Designing a minibinder for a Planktothrix restriction endonuclease subunit S

The target is restriction endonuclease subunit S from Planktothrix, possibly one domain of it: MSIPPEIEALIEQINRELDEIEELATEGLTIANRFLVLFENNPIFLQISYFFNSVLLYVDKARRDTQNAREQLSQDISPLIISVVIQEVGEYLSTLKGEVSEAKSRTLTYRNRLENLQ

The starting binder is: SNKKMTKENEKELQKLFDKVEKAKNKKELKEIRVEASKIIQENASPEQFDEYAKIFVRLNMAAQKRLKELEEKQ

A model of the two together, with the target as the first chain:
């Protein structure tokens, strides 16, 4: 079965945002870890480092969840229920997109905190 | 049953630290992180999560150190 274009667009948007979040978090970790060399055990830089690590865990999970949703639509689905399954996967991905956008917003907030400290 | 990480999971995660030391580029370091996150998500109970998260932090610190070593090579 081919995946509906609106579902494909949603998956691409989620993955694009996840790539952006990953880049922000990786850059953030590089900076925070440099500060931790200079200011060993500083609680602010430890908190920032832990945050970016949690973001990377989330990114990796969200990528797997997106792929699992895509694979659900690759199965042989009865014509009797396919519209319901597509609607449910679309609603799930729309919810996931909202969560990913919130994660990006929080990641940007922490990146801005680091920029203010440099 | 035990809240602590199993010896099998400890061995898997320790292998990832060895892989970080031998990684040749950023792509390999990312692949190692993704493998670690999968192990954590598949195996960590809520009670074990803090222990796994600390290991994930240490792994990413090791990866940053390795990346710096790679950037300093010619």
């Amino acid at each position: 079965m081919s995946i509906p274009p609106e579902i494909e667009a949603l998956i691409e948007q989620i993955n694009r945002e996840l790539d952006e979040i990953e880049e922000l978090a990786t850059e953030g970790l590089t900076i925070a870890n440099r500060f931790l060399v200079l200011f060993e055990n500083n609680p602010i830089f430890l908190q920032i480092s832990y945050f970016f690590n949690s973001v990377l865990l989330y990114v990796d999970k969200a990528r797997r969840d997106t792929q699992n949703a895509r694979e659900q639509l690759s199965q042989d689905i009865s014509p009797l229920i396919i519209s319901v399954v597509i609607q449910e996967v679309g609603e799930y991905l729309s919810t996931l997109k909202g969560e990913v956008s919130e994660a990006k917003s929080r990641t940007l907030t922490y990146r801005n905190r680091l920029e203010n400290l440099q | 049953s035990n809240k602590k990480m199993t010896k099998e999971n400890e061995k898997e995660l320790q292998k990832l630290f060895d892989k970080v030391e031998k990684a040749k580029n950023k792509k390999e370091l990312k692949e190692i992180r993704v493998e670690a996150s999968k192990i954590i998500q598949e195996n960590a109970s809520p009670e074990q999560f803090d222990e796994y998260a600390k290991i994930f932090v240490r792994l990413n610190m090791a990866a940053q150190k390795r990346l710096k070593e790679l950037e300093e090579k010619q």

Every structure here is computed, and every verdict on binding is a prediction drawn from the modelled interface, not a measurement.

Problem: What does Q41->L/Q64->L do to the starting binder?

Solution: Predicted binding is stronger, and this becomes the running best. On binder helix 2, Q41 hydrogen-bonds to target R64 and the L57 backbone, whereas L41 packs against L57 and K61. On helix 3, position 64 trades a hydrogen bond to target T30 for packing on L29. Both target leucines plausibly suit greasy partners, though neither edit is tested alone.

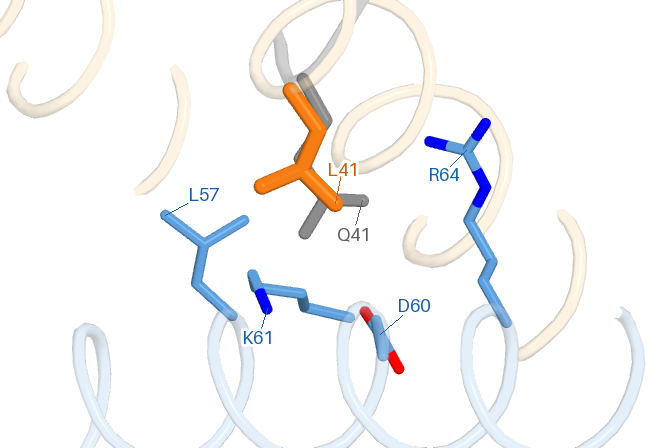
Binder Q41->L near target L57, D60, K61 and R64, with the old side chain gray, the new one orange and target residues blue. Dashes in these pictures mark polar contacts in a single prediction; the description keeps to bonds found in a majority of the models.

Problem: How does F56->I/M61->W compare with the running best?

Solution: It is far weaker in predicted binding, with no reliable docking. On helix 3, F56 had rested on target N53, L56 and L57, and M61 on L29 and N33. Isoleucine may cover too little of the first patch, or tryptophan may crowd the second.

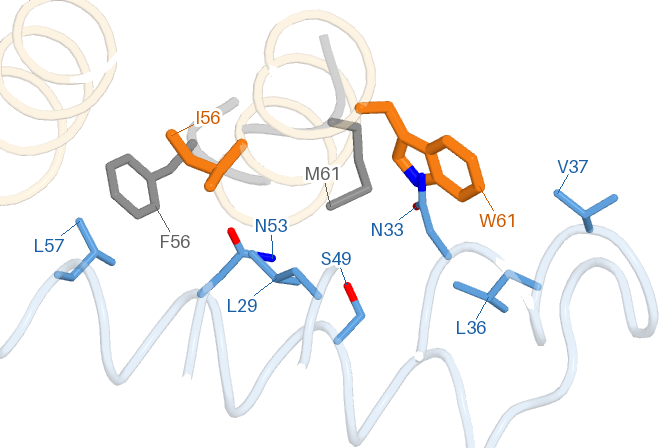
Binder M61->W and F56->I with target residues including L29, N33, N53 and L57.

Problem: What follows from N60->T/L64->Q?

Solution: Predicted binding weakens. Binder T60 keeps asparagine's hydrogen bond to target N53, while Q64 still touches L29 and bonds to T30 and the T26 backbone. The added bonds may not repay the cost of taking a polar group out of water, but threonine's poor fit to helices could also matter.

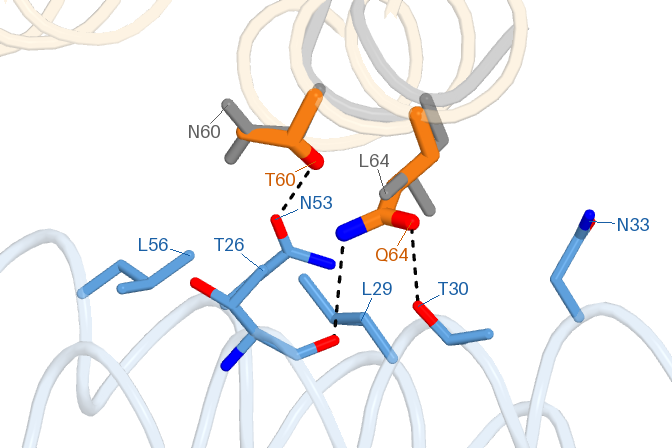
Binder L64->Q and N60->T near target T26, L29, T30 and N53.

Problem: And E42->D/M61->A?

Solution: The pair binds more strongly in the prediction and is carried forward. Binder D42, on helix 2, keeps the salt bridge to target R64 with a shorter side chain. A61 only grazes target N33, giving up methionine's packing there and on L29, while binder L41 now also reaches R64. Less bulk may let the helices settle more closely.

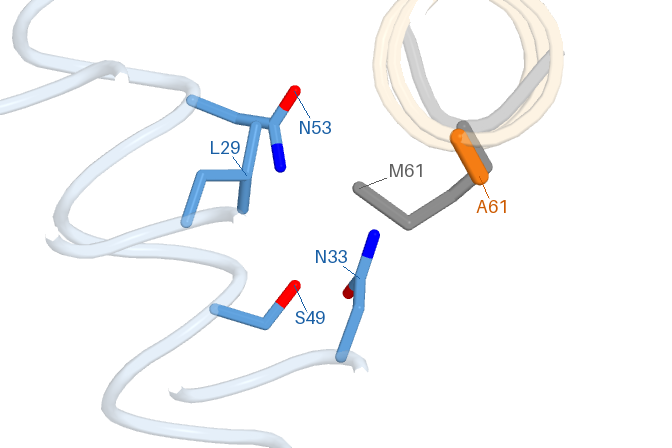
Binder M61->A beside target L29, N33, S49 and N53.

Problem: What happens with V34->A/V57->G?

Solution: Predicted binding is much weaker. Binder V34, on helix 2, had only brushed target D60, and alanine makes no lasting contact. On helix 3, V57 had packed against target Y50 and N53, but glycine hardly reaches N53. Binder K30 also loses its salt bridge to target E22. Leaving Y50 uncovered is a plausible cost.

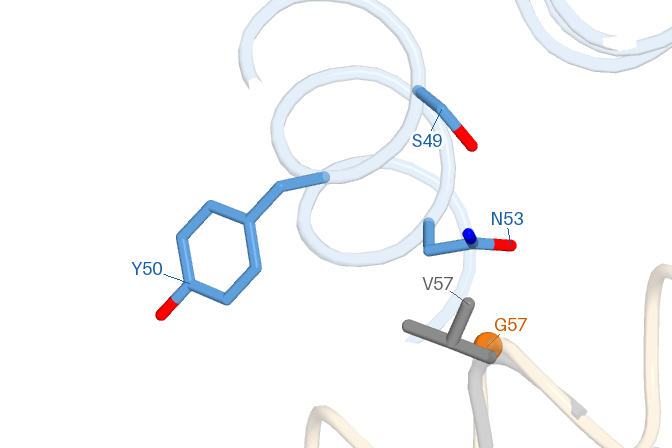
Binder V57->G beside target S49, Y50 and N53.

Problem: Where does F56->E/L64->F lead?

Solution: It leads to far weaker predicted binding and no dependable pose. Glutamate puts a charge where the binder's ring lay on target N53 and L57, probably a poor match for the leucine. Phenylalanine may also be too bulky where binder L64 met target L29.

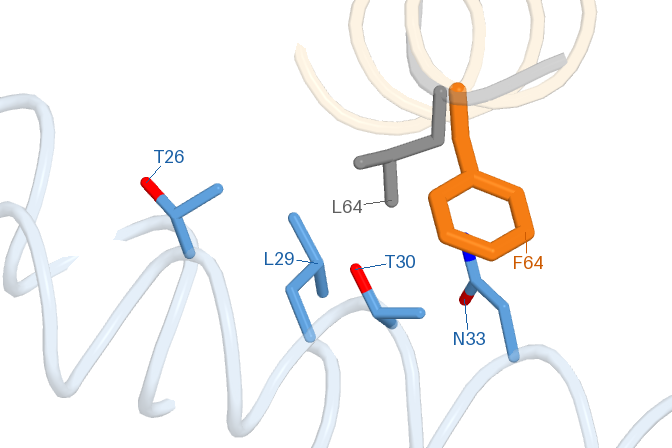
Binder L64->F, laid onto the earlier design's pose, near target T26, L29, T30 and N33.

Problem: How does L41->A/N60->E fare?

Solution: Modelled binding falls sharply, and the binder finds no convincing placement. Alanine is too short to reproduce L41's packing on target L57, K61 and R64. Glutamate replaces the neutral amide bonded to target N53 with a longer, charged group. Either could be responsible.

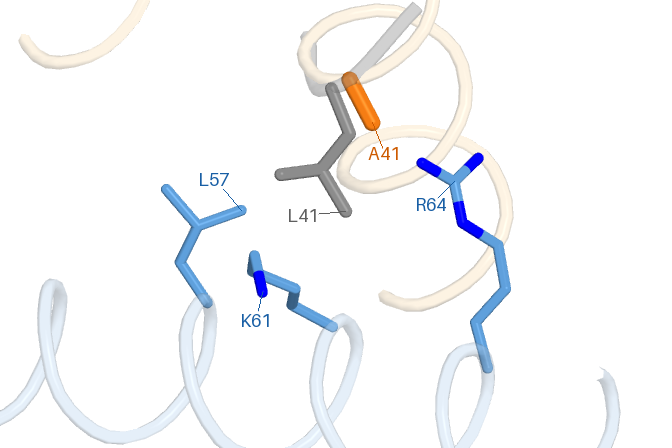
Binder L41->A, laid onto the earlier design's pose, near target L57, K61 and R64.

Problem: What is the effect of K30->R/V34->H?

Solution: Weaker binding is predicted. On helix 2, R30 behaves like the lysine, pairing with target E22 while lying near the like-charged R63. H34 turns a faint touch on target D60 into a hydrogen bond, but binder R33 loses its salt bridge to that aspartate. Histidine may be displacing a better partner.

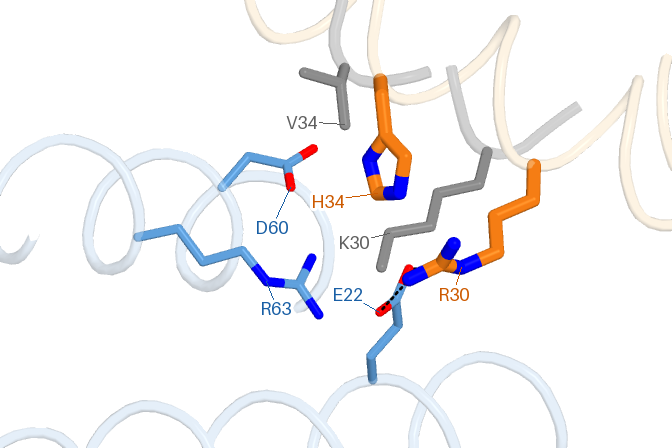
Binder K30->R and V34->H with target E22, D60 and R63.

Problem: What comes of K30->S/R33->E/V57->A/A61->L?

Solution: Predicted binding is far weaker, and the docking is uncertain. Binder K30 and R33 had both paired with target E22, and R33 also with D60. Serine removes one positive charge and glutamate reverses the other, which probably repels these acids. The smaller residue facing target Y50 and the larger one facing N33 may contribute.

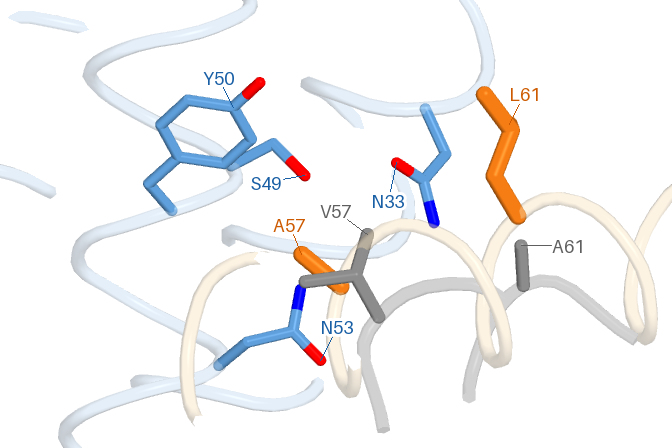
Binder V57->A and A61->L near target N33, S49, Y50 and N53.

Problem: How about L41->F/F56->G?

Solution: The prediction is for much weaker binding, without a trustworthy pose. Both binder residues had packed on target L57. Glycine removes an entire side chain there and can loosen helix 3, and a ring at 41 may not fit as leucine does.

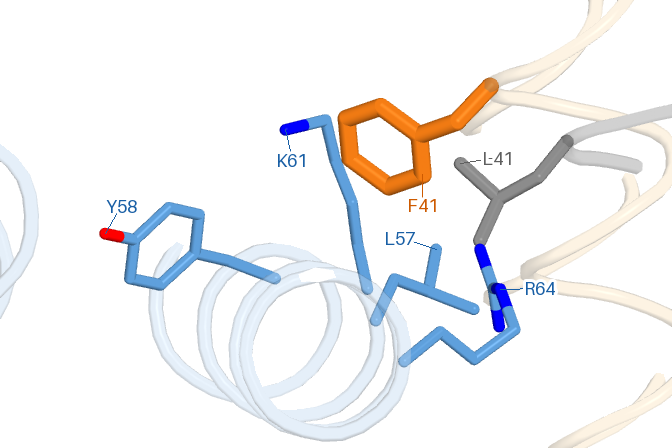
Binder L41->F near target L57, Y58, K61 and R64.

Problem: What does R33->H/D42->K/A61->R/L64->Q bring?

Solution: It brings a steep drop in predicted binding, and no clear binding arrangement. Histidine, short and mostly neutral, is unlikely to bridge target E22 and D60 as arginine did. Binder K42 puts a positive charge where aspartate paired with target R64. With added bulk near target N33 and a polar group near L29 too, no single cause stands out.

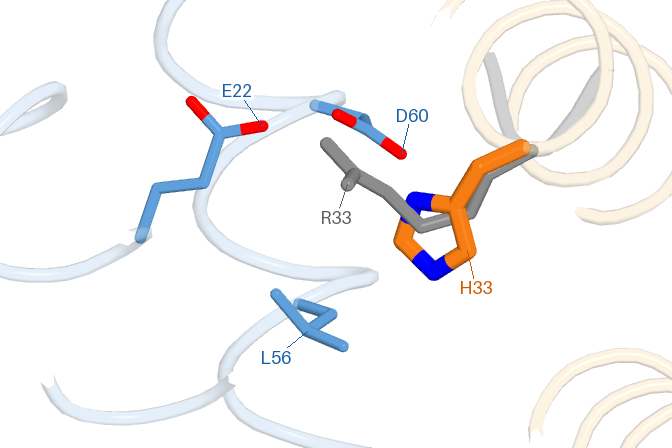
Binder R33->H, laid onto the earlier design's pose, near target E22, L56 and D60.

Problem: What results from R33->Q/N60->D?

Solution: Binding is predicted to be far weaker, and the model cannot place the binder with confidence. Glutamine lacks the charge behind binder R33's salt bridges to target E22 and D60. Aspartate keeps the shape of binder N60 but cannot donate a hydrogen bond to target N53. Both edits also make the binder more negative, which may disfavor this acidic patch.

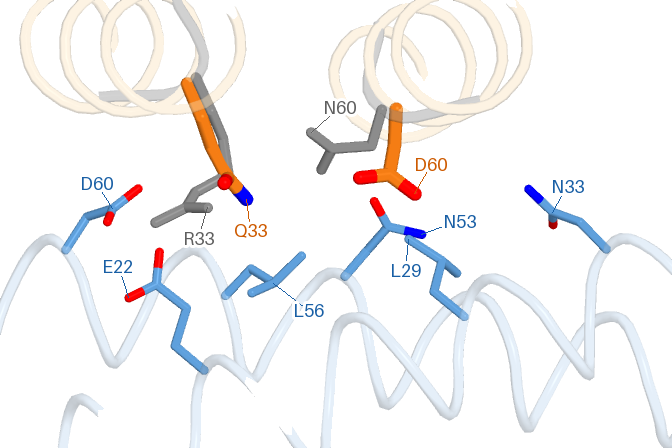
Binder N60->D and R33->Q, laid onto the earlier design's pose, with target residues including E22, N53 and D60.

Problem: How does L41->I/D42->N measure up?

Solution: Predicted binding is weaker. Binder I41 keeps leucine's contact with target K61 but misses L57 and R64, although binder I40 now reaches L57. N42 offers target R64 a hydrogen bond in place of a salt bridge. Side-chain shape and charge may both matter here.

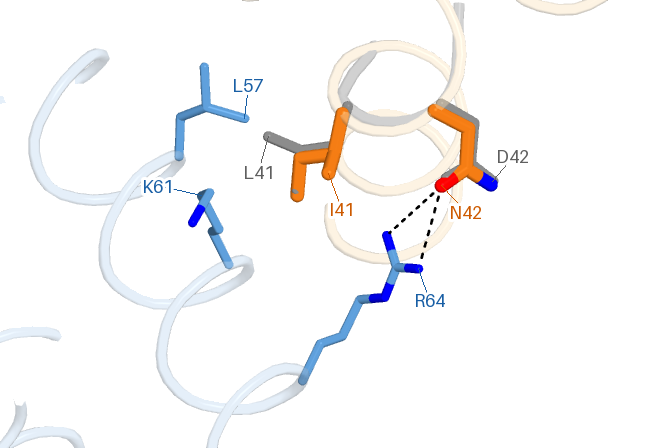
Binder L41->I and D42->N with target L57, K61 and R64.

Problem: And L41->W/F56->N?

Solution: This variant also comes out weaker in predicted binding. Binder W41 packs on target L57 and K61 and bonds to the L57 backbone, but no longer touches R64. N56 keeps contact with L57 and loses target N53, while binder S37 loses its hydrogen bond to target D60. The large ring may shift helix 2.

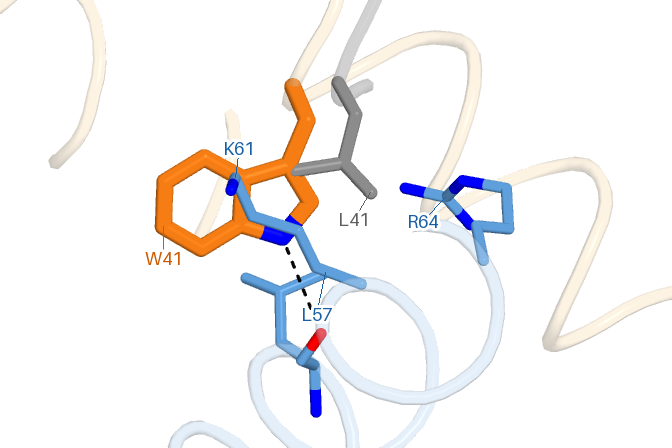
Binder L41->W beside target L57, K61 and R64.

Problem: What happens under S37->N/L41->G/F56->M/L64->Q?

Solution: Predicted binding weakens greatly, and no credible pose emerges. Binder S37, on helix 2, had sat against target D60 and bonded to it, where asparagine may be cramped. The other edits remove or alter the greasy side chains on target L57 and L29, so several losses may add up.

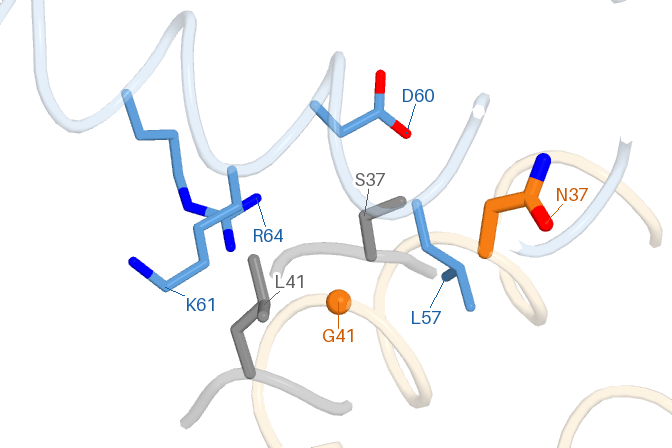
Binder S37->N and L41->G near target L57, D60, K61 and R64.

Problem: How does L13->F/A53->M/F56->Y/V57->G turn out?

Solution: Stronger binding is predicted, and all four edits enter the running best. On helix 3, A53 had no steady contact, whereas M53 packs on target Y50, N53 and S54. Y56 keeps the ring's packing on target N53 and L57 and adds a hydrogen bond to the L57 backbone. Binder D50 now bonds to target Y50, and I40 meets L57. Position 13, on helix 1, stays clear of the target.

V57->G again leaves only a faint touch on target N53, as in the step with V34->A. This time methionine, a helical turn away, may cover the surface that valine vacates, though no edit can be credited alone.

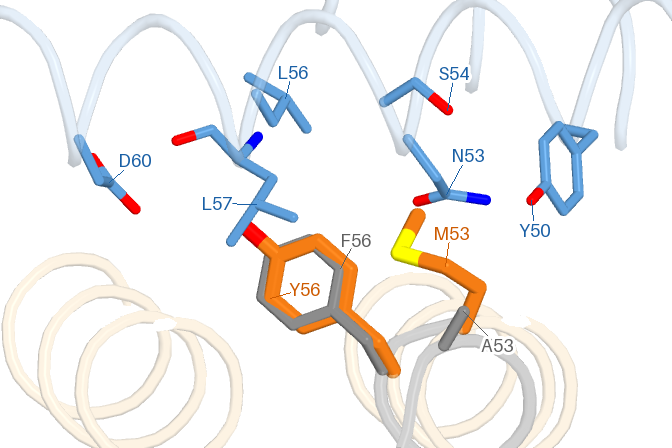
Binder F56->Y and A53->M with target residues including Y50, N53, S54 and L57.

Problem: What does L41->F/D42->N do to the running best?

Solution: It weakens predicted binding. Binder F41 packs on target L57, D60 and K61 but leaves R64, and N42 has no steady contact to replace the salt bridge. Binder S37 also loses its bond to target D60. Releasing target R64 is a likely part of the cost.

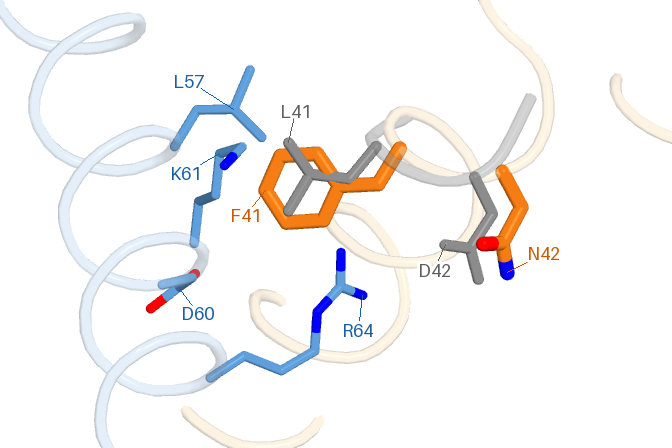
Binder L41->F and D42->N near target L57, D60, K61 and R64.

Problem: What is the outcome of R33->M/S37->A/L41->M/A61->L?

Solution: Predicted binding is far weaker, with no secure docking. Binder M33 and A37 cannot make the old salt bridges and hydrogen bond to target E22 and D60, which may leave those acids covered but unpaired. Methionine on target L57 and leucine near N33 cannot be judged separately.

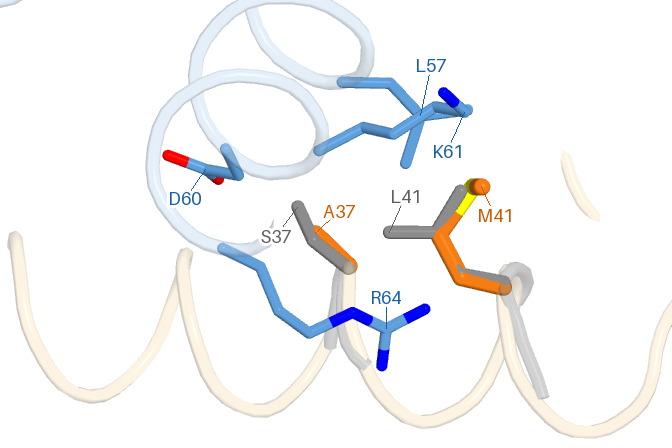
Binder L41->M and S37->A, laid onto the earlier design's pose, near target L57, D60, K61 and R64.

The best design overall carries L13->F/Q41->L/E42->D/A53->M/F56->Y/V57->G/M61->A/Q64->L. Its modelled interface is confident, and its predicted binding is far stronger than that of the start.

Its sequence is: SNKKMTKENEKEFQKLFDKVEKAKNKKELKEIRVEASKIILDNASPEQFDEYMKIYGRLNAAALKRLKELEEKQ

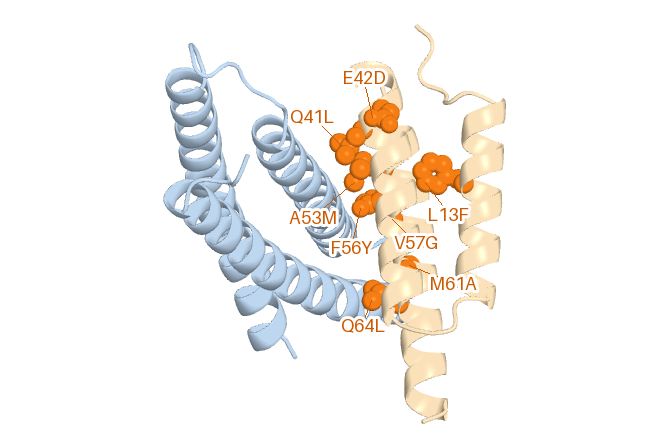
The whole final complex, with the target pale blue, the binder pale orange and side chains that differ from the start as orange spheres.

Since edits always come in groups, the preferences at each position are inferences. Along binder helix 2, the predictions favor positive K30 and R33 facing target E22, with R33 also reaching D60, and a small hydrogen-bonding S37 against D60. They favor leucine at 41, spanning target L57, K61 and R64, and an acid at 42 paired with R64.

Along binder helix 3, they favor methionine at 53 over target Y50, N53 and S54, an aromatic ring at 56 on target N53 and L57, and asparagine at 60 bonded to target N53. A small residue at 61 and leucine at 64, against target L29, complete the face.

The predictions disfavor removing the charges at binder 33 and 42, placing acids at 56 or 60, replacing L41, adding bulk at 61, and shrinking 57 while nothing else covers target Y50.